# Antibody recognition of an acidic loop in pyruvate kinase

A loop that places acidic side chains beside an exposed leucine poses a double problem. A binder must cover the hydrocarbon while compensating the neighbouring carboxylates for any water they lose. Here the loop lay between strands of a Bacillales pyruvate kinase sequence, possibly a single domain, and the binder was an antibody Fv. All structures and effects on binding were computed, and none was tested experimentally.

Target: MNSHKYTLDRYEGDYAIFLKRPDELEQLRIHKQNLGQELEEGVIVQITEDGKGYTIELLQEDTKNAKKQINDLINELKNKNK

Starting Fv: VH: QVQLVQSGAEVKKPGSSVKVSCKASGGSIRNLVISWVRQAPGQGLEWMGWINSARGKTNYAQKFQGRVIITADESSNTAYMELNSLKSEDTAVYYCAKLYKDFEGGGERTRTIGFDIWGQGTMVTVSS VL: DIVLTQTPLSLPVSLGDQASISCRSSQSLLQSDGNTYLHWYLQKPGQSPKLLIYKVSNRFSGVPDRFSGSGSGTDFTLKISRVEAEDLGVYFCSQKDEYGVFTFGAGTKLELK

Modelled complex:
């Protein structure tokens, strides 16, 4: 039984594409039917795999922190271009 | 099949900067992780950093932190590596390479395997 | 950063010989997901490196079966069962850690006696 944090990067067709944290280089794709919930791109989830399927838990605080980091980076880039 | 074509050789003075381009074809750079690796004459390979443009995420080797900037432009399908404050020891061939990402046989996980496609290399010579 | 130490640095051979190249890491390369991201590349003179073996033992597409990789933890080996002229060049091992940092070994030059 494996449990890891992932970022939902994008949807490609009927698949959600998750990136394994922290490096976000490994991909896991899960068919939309098997998500069990609607998930917005950019959310951070815990995915537990038990050999029969996936249990996906939205990590609210991790998602909030990741969104804050992205917004801070965007503001830094804007200031460099002034 | 993805191909990576790099800009031409450059001769630079110490203290200046260089920006090497890496144009992708056969696929969108948004779907790639592009890495930069250099090789000084007669030496081994040295990883500099990568960019995942879809995520706006970069990762730099500690040695180059503060001197290297890796970017990508989706409209031109081109990645760039800029190295600042050049020194003679920065003389090297600079490669871009992509990380292999393939959902083998309809599988759910990628075979993330390392750098499967490399550009032809760009010689950067730093001399006074 | 994880250091990869390759031995030997130069490996003279005759065509048809078996060749064996070692790569040792400064710490275990087994990651929390159960994978080991240890790869092998061949660079022929004047060419870009080419991927041969990924995740210890998997041959990349188009790589002949005379190439094999093995090992675990900190000790890894690339073997060529019967060296051909097209196999000559410099072999590099490489790894990625959990934070996406890549490092390379210094290389092993496979050359004719």
């Amino acid at each position: 039984m494996n449990s890891h944090k992932y970022t939902l990067d994008r949807y490609e067709g009927d698949y959600a594409i998750f990136l394994k944290r922290p490096d976000e280089l490994e991909q896991l794709r899960i068919h939309k039917q098997n998500l069990g919930q609607e998930l917005e791109e950019g959310v951070i989830v815990q995915i537990t795999e038990d050999g029969k399927g996936y249990t996906i838990e939205l990590l609210q605080e991790d998602t909030k922190n990741a969104k804050k980091q992205i917004n801070d980076l965007i503001n830094e880039l804007k200031n460099k271009n002034k | 099949q993805v191909q990576l074509v790099q800009s031409g050789a450059e001769v630079k003075k110490p203290g200046s900067s260089v920006k090497v381009s890496c144009k992708a074809s056969g696929g969108s750079i948004r779907n790639l992780v592009i890495s930069w690796v250099r090789q000084a004459p007669g030496q081994g390979l040295e990883w500099m950093g990568w960019i995942n443009s879809a995520r706006g995420k970069t990762n730099y080797a500690q040695k180059f932190q503060g001197r290297v900037i890796i970017t990508a432009d989706e409209s031109s399908n081109t990645a760039y590596m800029e190295l600042n404050s050049l020194k003679s020891e920065d003389t090297a061939v600079y490669y871009c390479a992509k990380l292999y990402k393939d959902f083998e046989g309809g599988g759910e996980r990628t075979r993330t395997i390392g750098f499967d496609i490399w550009g032809q290399g760009t010689m950067v010579t730093v001399s006074s | 950063d994880i250091v990869l130490t390759q031995t030997p640095l130069s490996l003279p051979v005759s065509l048809g010989d078996q060749a064996s190249i070692s790569c040792r890491s400064s710490q275990s390369l087994l990651q929390s997901d159960g994978n080991t991201y240890l790869h092998w590349y061949l660079q022929k003179p004047g060419q870009s490196p080419k991927l041969l073996i990924y995740k210890v033992s998997n041959r990349f597409s188009g790589v002949p079966d005379r190439f094999s990789g093995s090992g675990s933890g900190t000790d890894f080996t690339l073997k060529i069962s019967r060296v051909e002229a097209e196999d000559l060049g410099v072999y590099f091992c490489s790894q990625k850690d959990e934070y996406g940092v890549f490092t390379f070994g210094a290389g092993t030059k496979l050359e004719l006696k």

Numbering runs sequentially along each chain. Antibody residues are marked VH or VL, and unmarked residues belong to the target. Each candidate was compared with the parent sequence, the best found up to that point.

## VH F103Y + VL K96N

VH Phe103 had no stable contact, whereas VL Lys96 paired with Asp23 and lay against Leu25. Predicted binding was far weaker, and no reliable complex emerged. Losing the salt bridge was a plausible cause, but neither mutation was tested alone.

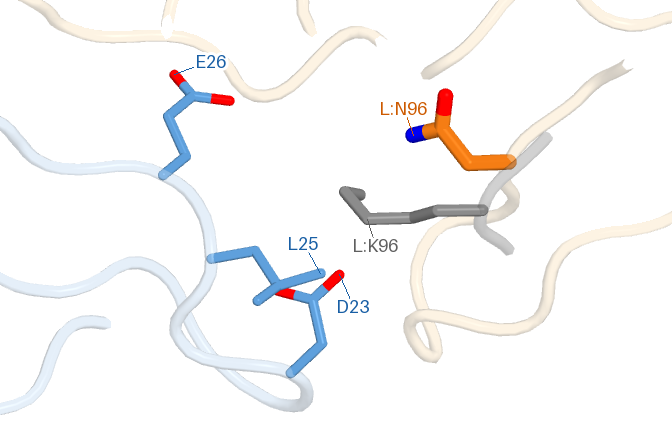
VL K96N near Asp23, Leu25 and Glu26, with the old side chain gray, the new one orange and the target blue. Each close-up shows one of several predicted models, with close polar atoms joined by dashes; the text follows the consensus of the predictions, so the two can differ.

## VH V33F + VL G100F

VH Val33 rested on Leu25, and VL Gly100 grazed Asp23 and Leu25. This candidate was greatly inferior by the score and could not be placed with confidence. Either new ring, or both, may have crowded the loop.

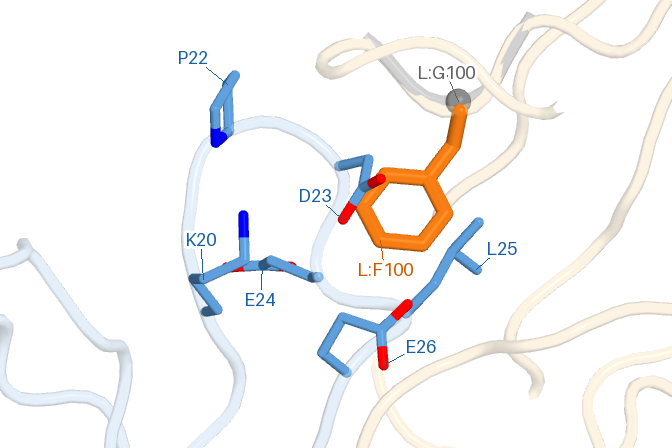
VL G100F overlaid on the parent pose, beside target residues Lys20 and Pro22 to Glu26.

## VH R55S

VH Arg55 lay against Asp9 and Leu19 and formed salt bridges with Asp9 and Glu24. Computed binding scarcely moved, so the parent was kept. Serine only brushed Asp9 and Leu19, but a new salt bridge between VH Arg30 and Glu12 may have compensated.

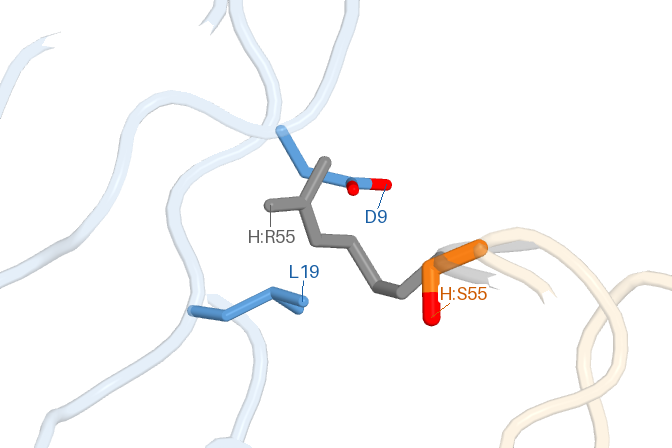
VH R55S near Asp9 and Leu19, with the parent overlaid on the new pose.

## VL Y37F

VL Tyr37 hydrogen-bonded to Glu26. The score was essentially unchanged, and the mutation was set aside. Phenylalanine made no lasting contact, suggesting that the hydroxyl's bond had been worth little.

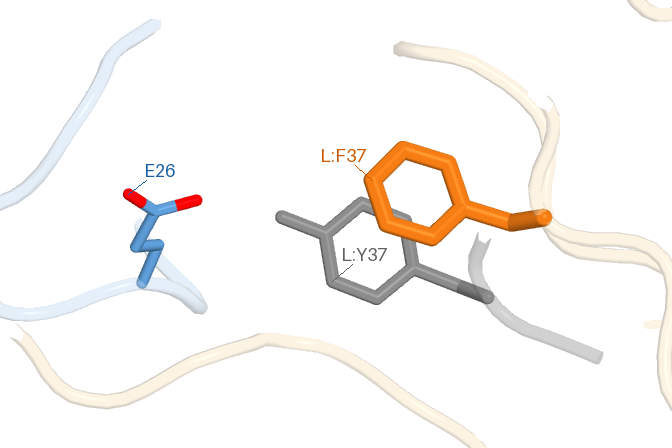
VL Y37F beside Glu26.

## VH A54G + VH L99G

VH Ala54 had no persistent contact, while VH Leu99 helped cover Leu25. Predicted binding stayed level, and the parent remained. VH Gly54 just reached Asp9, and VH Gly99 lost touch with the target. Possibly offsetting this, VH Arg109 gained a salt bridge to Glu26 and VH Thr112 paired with Leu25 through their backbones.

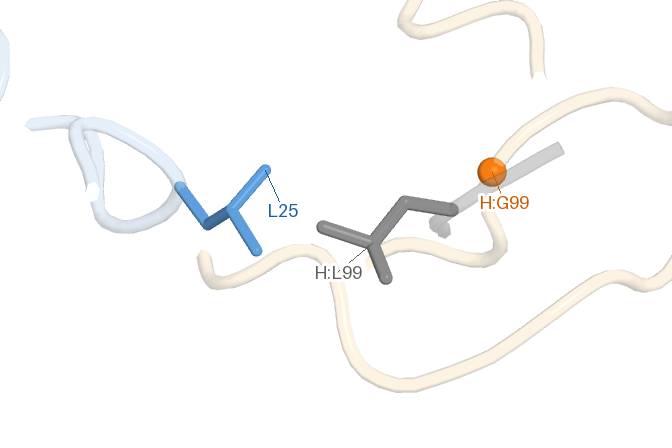
VH L99G beside Leu25.

## VH T112R

VH Thr112, in CDR-H3, touched Leu25 and hydrogen-bonded to its backbone. The modelled interface improved, and this candidate became the parent sequence.

Arginine still covered Leu25, now with a bond between the two backbones. VH Arg109 gained a salt bridge to Glu26, while VL Tyr37 lost its bond there. The preceding candidate had made both gains without benefit, so arginine's long aliphatic stem or its charge near the acidic loop may also have mattered.

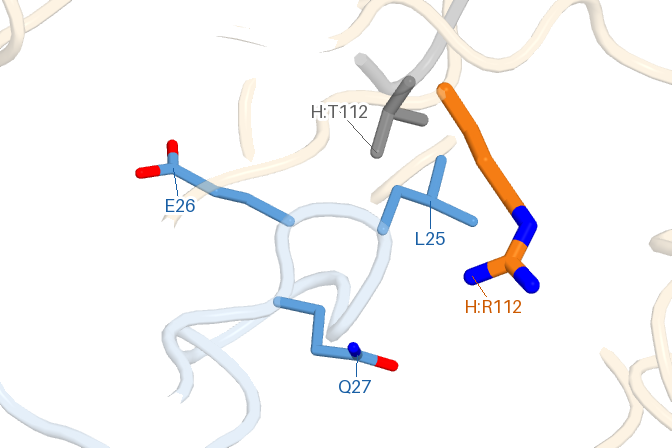
VH T112R with Leu25, Glu26 and Gln27.

## VH T110I + VL Y99N

VH Thr110 shared a backbone hydrogen bond with Gln27, and VL Tyr99 leaned on Pro22. Computed binding rose sharply, and both mutations were carried forward.

Isoleucine preserved the bond and added packing against Gln27, as suits a β-branched residue in a strand. Asparagine only skimmed Pro22 and Asp23, but the adjacent VL Gly100 backbone now bonded to Asp23. Better strand packing, a resettled light-chain loop or both could have been responsible.

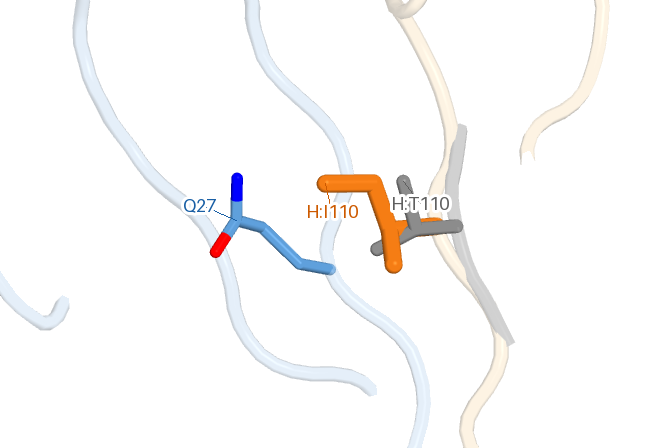
VH T110I against Gln27.

## VH R109Y + VL G100Y

VH Arg109 hydrogen-bonded to Tyr6, lay across Glu26 and Leu28, and formed salt bridges with Glu26 and Glu49. VL Gly100 held Asp23 through its backbone. Predicted binding was weaker, and the pair was dropped.

VH Tyr109 retained Leu28 and bonded to Glu49 and Tyr54, while VL Tyr100 contacted Leu25 and bonded to Glu26. These neutral bonds apparently could not replace the two salt bridges and the lost backbone bonds to Asp23 and, from VH Arg112, to Leu25. Each mutation's share was unresolved.

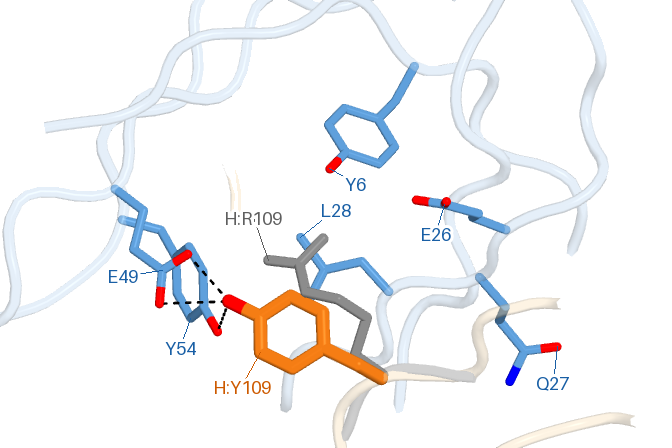
VH R109Y among Tyr6, Glu26, Leu28, Glu49 and Tyr54.

## VH I110W

VH Ile110 packed against Gln27 and paired with its backbone. The candidate scored about the same, and isoleucine stayed. Tryptophan kept both interactions, reached Glu26 and added a hydrogen bond to Gln27. The position evidently had room for a large ring but did not reward it.

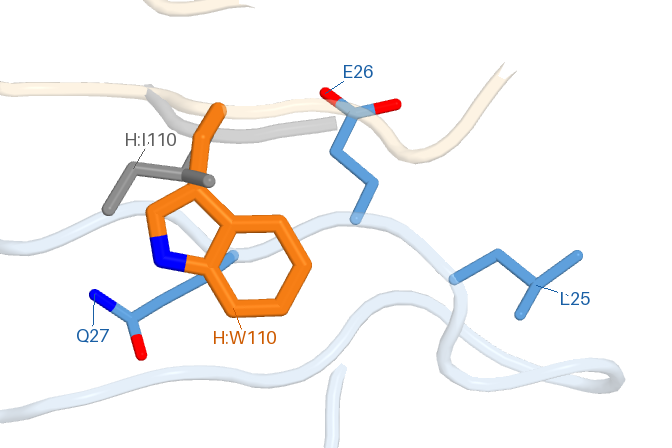
VH I110W beside Leu25, Glu26 and Gln27.

## VH D102E

VH Asp102 had no regular partner on the target. Computed binding held steady, leaving the parent in place. Glutamate preserved the charge and likewise found no partner.

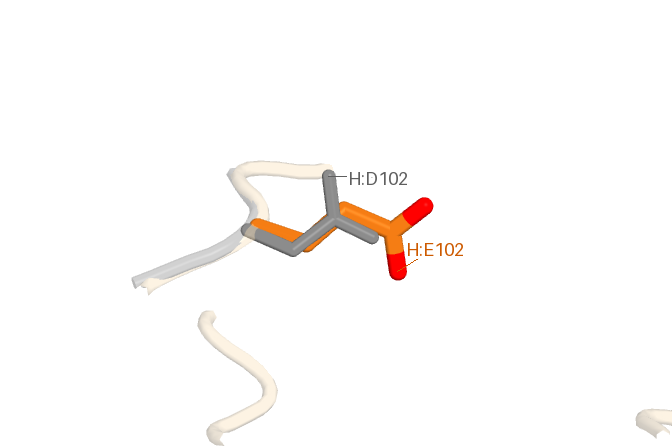
VH D102E, with no target residue close enough to draw.

## VL G100T

The backbone of VL Gly100 bonded to Asp23. The modelled interface deteriorated, and glycine was retained. Threonine bonded to Asp23 and touched Leu25, but VH Leu99 left Leu25 and VH Arg109 lost its salt bridge to Glu26. A side chain here probably shifted the target loop, consistent with the poorer candidates containing phenylalanine or tyrosine.

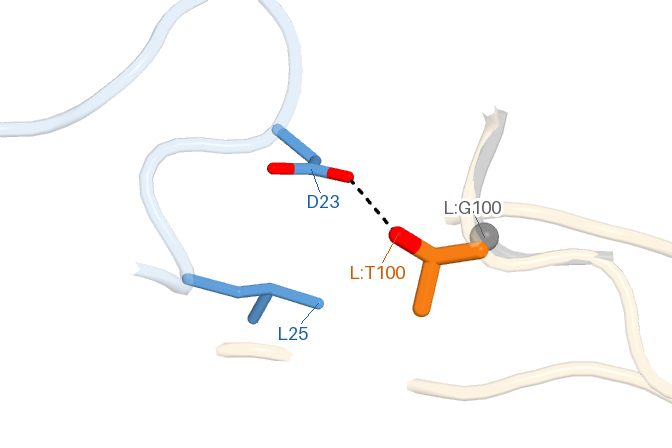
VL G100T near Asp23 and Leu25, with the parent overlaid on the new pose.

## VH R109S

VH Arg109 linked Tyr6, Glu26, Leu28 and Glu49. Computed binding fell steeply, and the mutation was discarded. Serine made only glancing contact with Gln27, Leu28 and Arg29, and VH Arg111 also lost its salt bridge to Glu26. New contacts elsewhere did not make up the loss. Together with the tyrosine candidate, this suggested a need for both reach and positive charge.

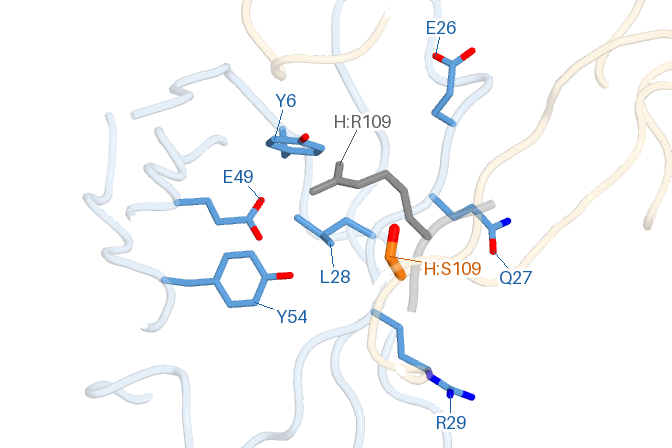
VH R109S near Tyr6, Glu26, Leu28 and Glu49.

## VH G106D

VH Gly106 made no sustained contact. The candidate was superior by the score and became the parent sequence. The backbone of VH Asp106 bonded to Arg29, while VH Glu108 lost its bond to Tyr54. No salt bridge appeared, so aspartate may have helped by restraining a glycine-rich loop or through longer-range attraction to Arg29.

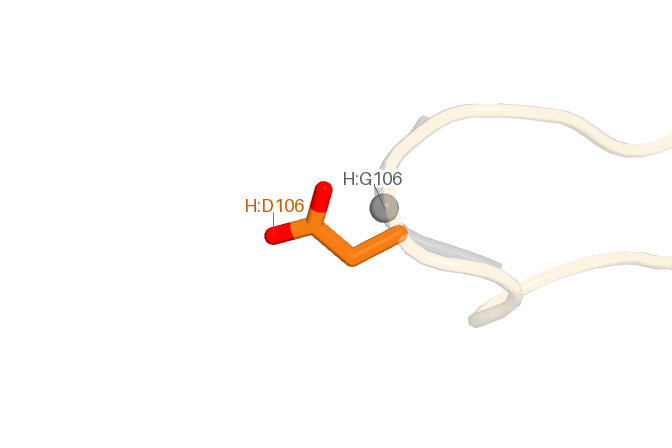
VH G106D, with no target residue close enough to draw.

## VH I110K

VH Ile110 still engaged Gln27 through packing and a backbone bond. Predicted binding was much weaker, so isoleucine remained. Lysine kept both interactions, and the contacts therefore did not explain the loss. Unlike threonine, isoleucine and tryptophan, it added a charge, perhaps poorly accommodated among VH Arg109, Arg111 and Arg112.

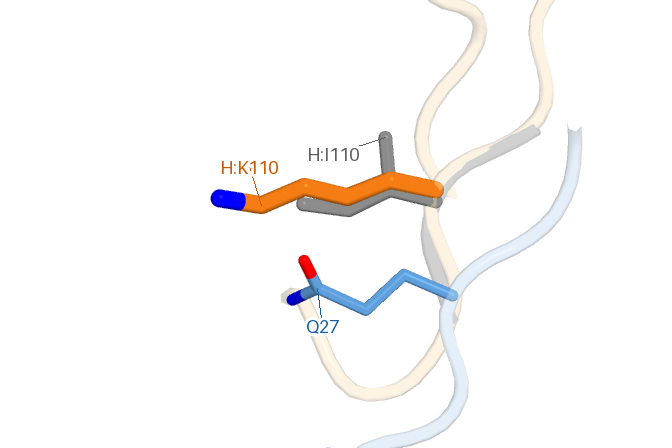
VH I110K against Gln27.

## VH R30S

VH Arg30 had no steady contact in this parent. The score showed no real change, and the mutation was not adopted. Serine was equally unengaged, as expected of a peripheral position.

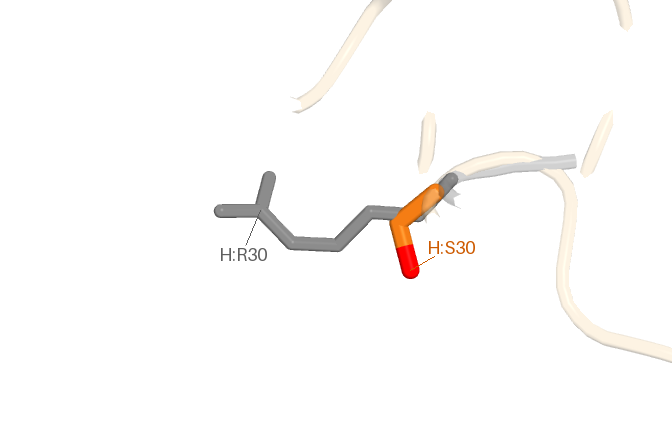
VH R30S, with no target residue close enough to draw.

## The resulting Fv

The best design carried VH G106D + T110I + T112R and VL Y99N. Its interface was modelled with confidence, and its predicted binding was far stronger than at the start.

Final Fv: VH: QVQLVQSGAEVKKPGSSVKVSCKASGGSIRNLVISWVRQAPGQGLEWMGWINSARGKTNYAQKFQGRVIITADESSNTAYMELNSLKSEDTAVYYCAKLYKDFEGDGERIRRIGFDIWGQGTMVTVSS VL: DIVLTQTPLSLPVSLGDQASISCRSSQSLLQSDGNTYLHWYLQKPGQSPKLLIYKVSNRFSGVPDRFSGSGSGTDFTLKISRVEAEDLGVYFCSQKDENGVFTFGAGTKLELK

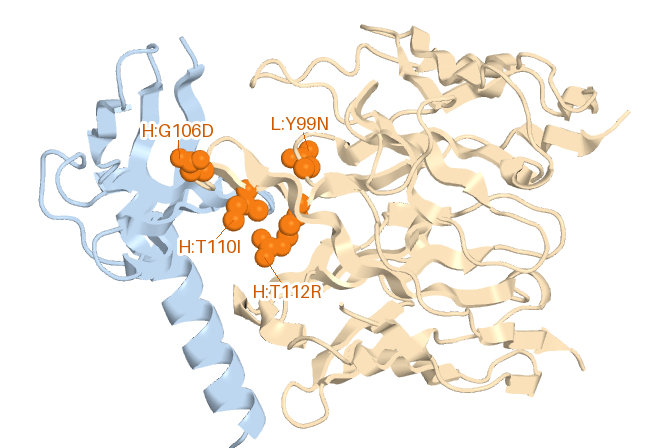
The final complex, with the target pale blue, the Fv pale orange and the mutated side chains as orange spheres.

## What the site asked of a binder

The predictions favored a CDR-H3 whose backbone followed the target from Leu25 through Gln27 to Arg29. They favored arginine at VH 109 to span Glu26, Leu28 and Glu49, arginine at VH 112 over Leu25, and aspartate at VH 106 near Arg29. At VH 110, uncharged isoleucine or tryptophan suited Gln27.

Around the loop, the favored design kept VH Val33 and VH Trp50 against Leu25, with VL Lys96 and the VL Gly100 backbone holding Asp23. Of these, only the glycine was tested alone. VH Arg55 and the VL Tyr37 hydroxyl appeared dispensable in the starting design.

The models argued against shortening or neutralizing VH Arg109, placing lysine at VH 110 and adding bulk at VL 100. Despite the site's acidity, positive charge was favored only at particular positions, and extra contacts were no guarantee of stronger predicted binding.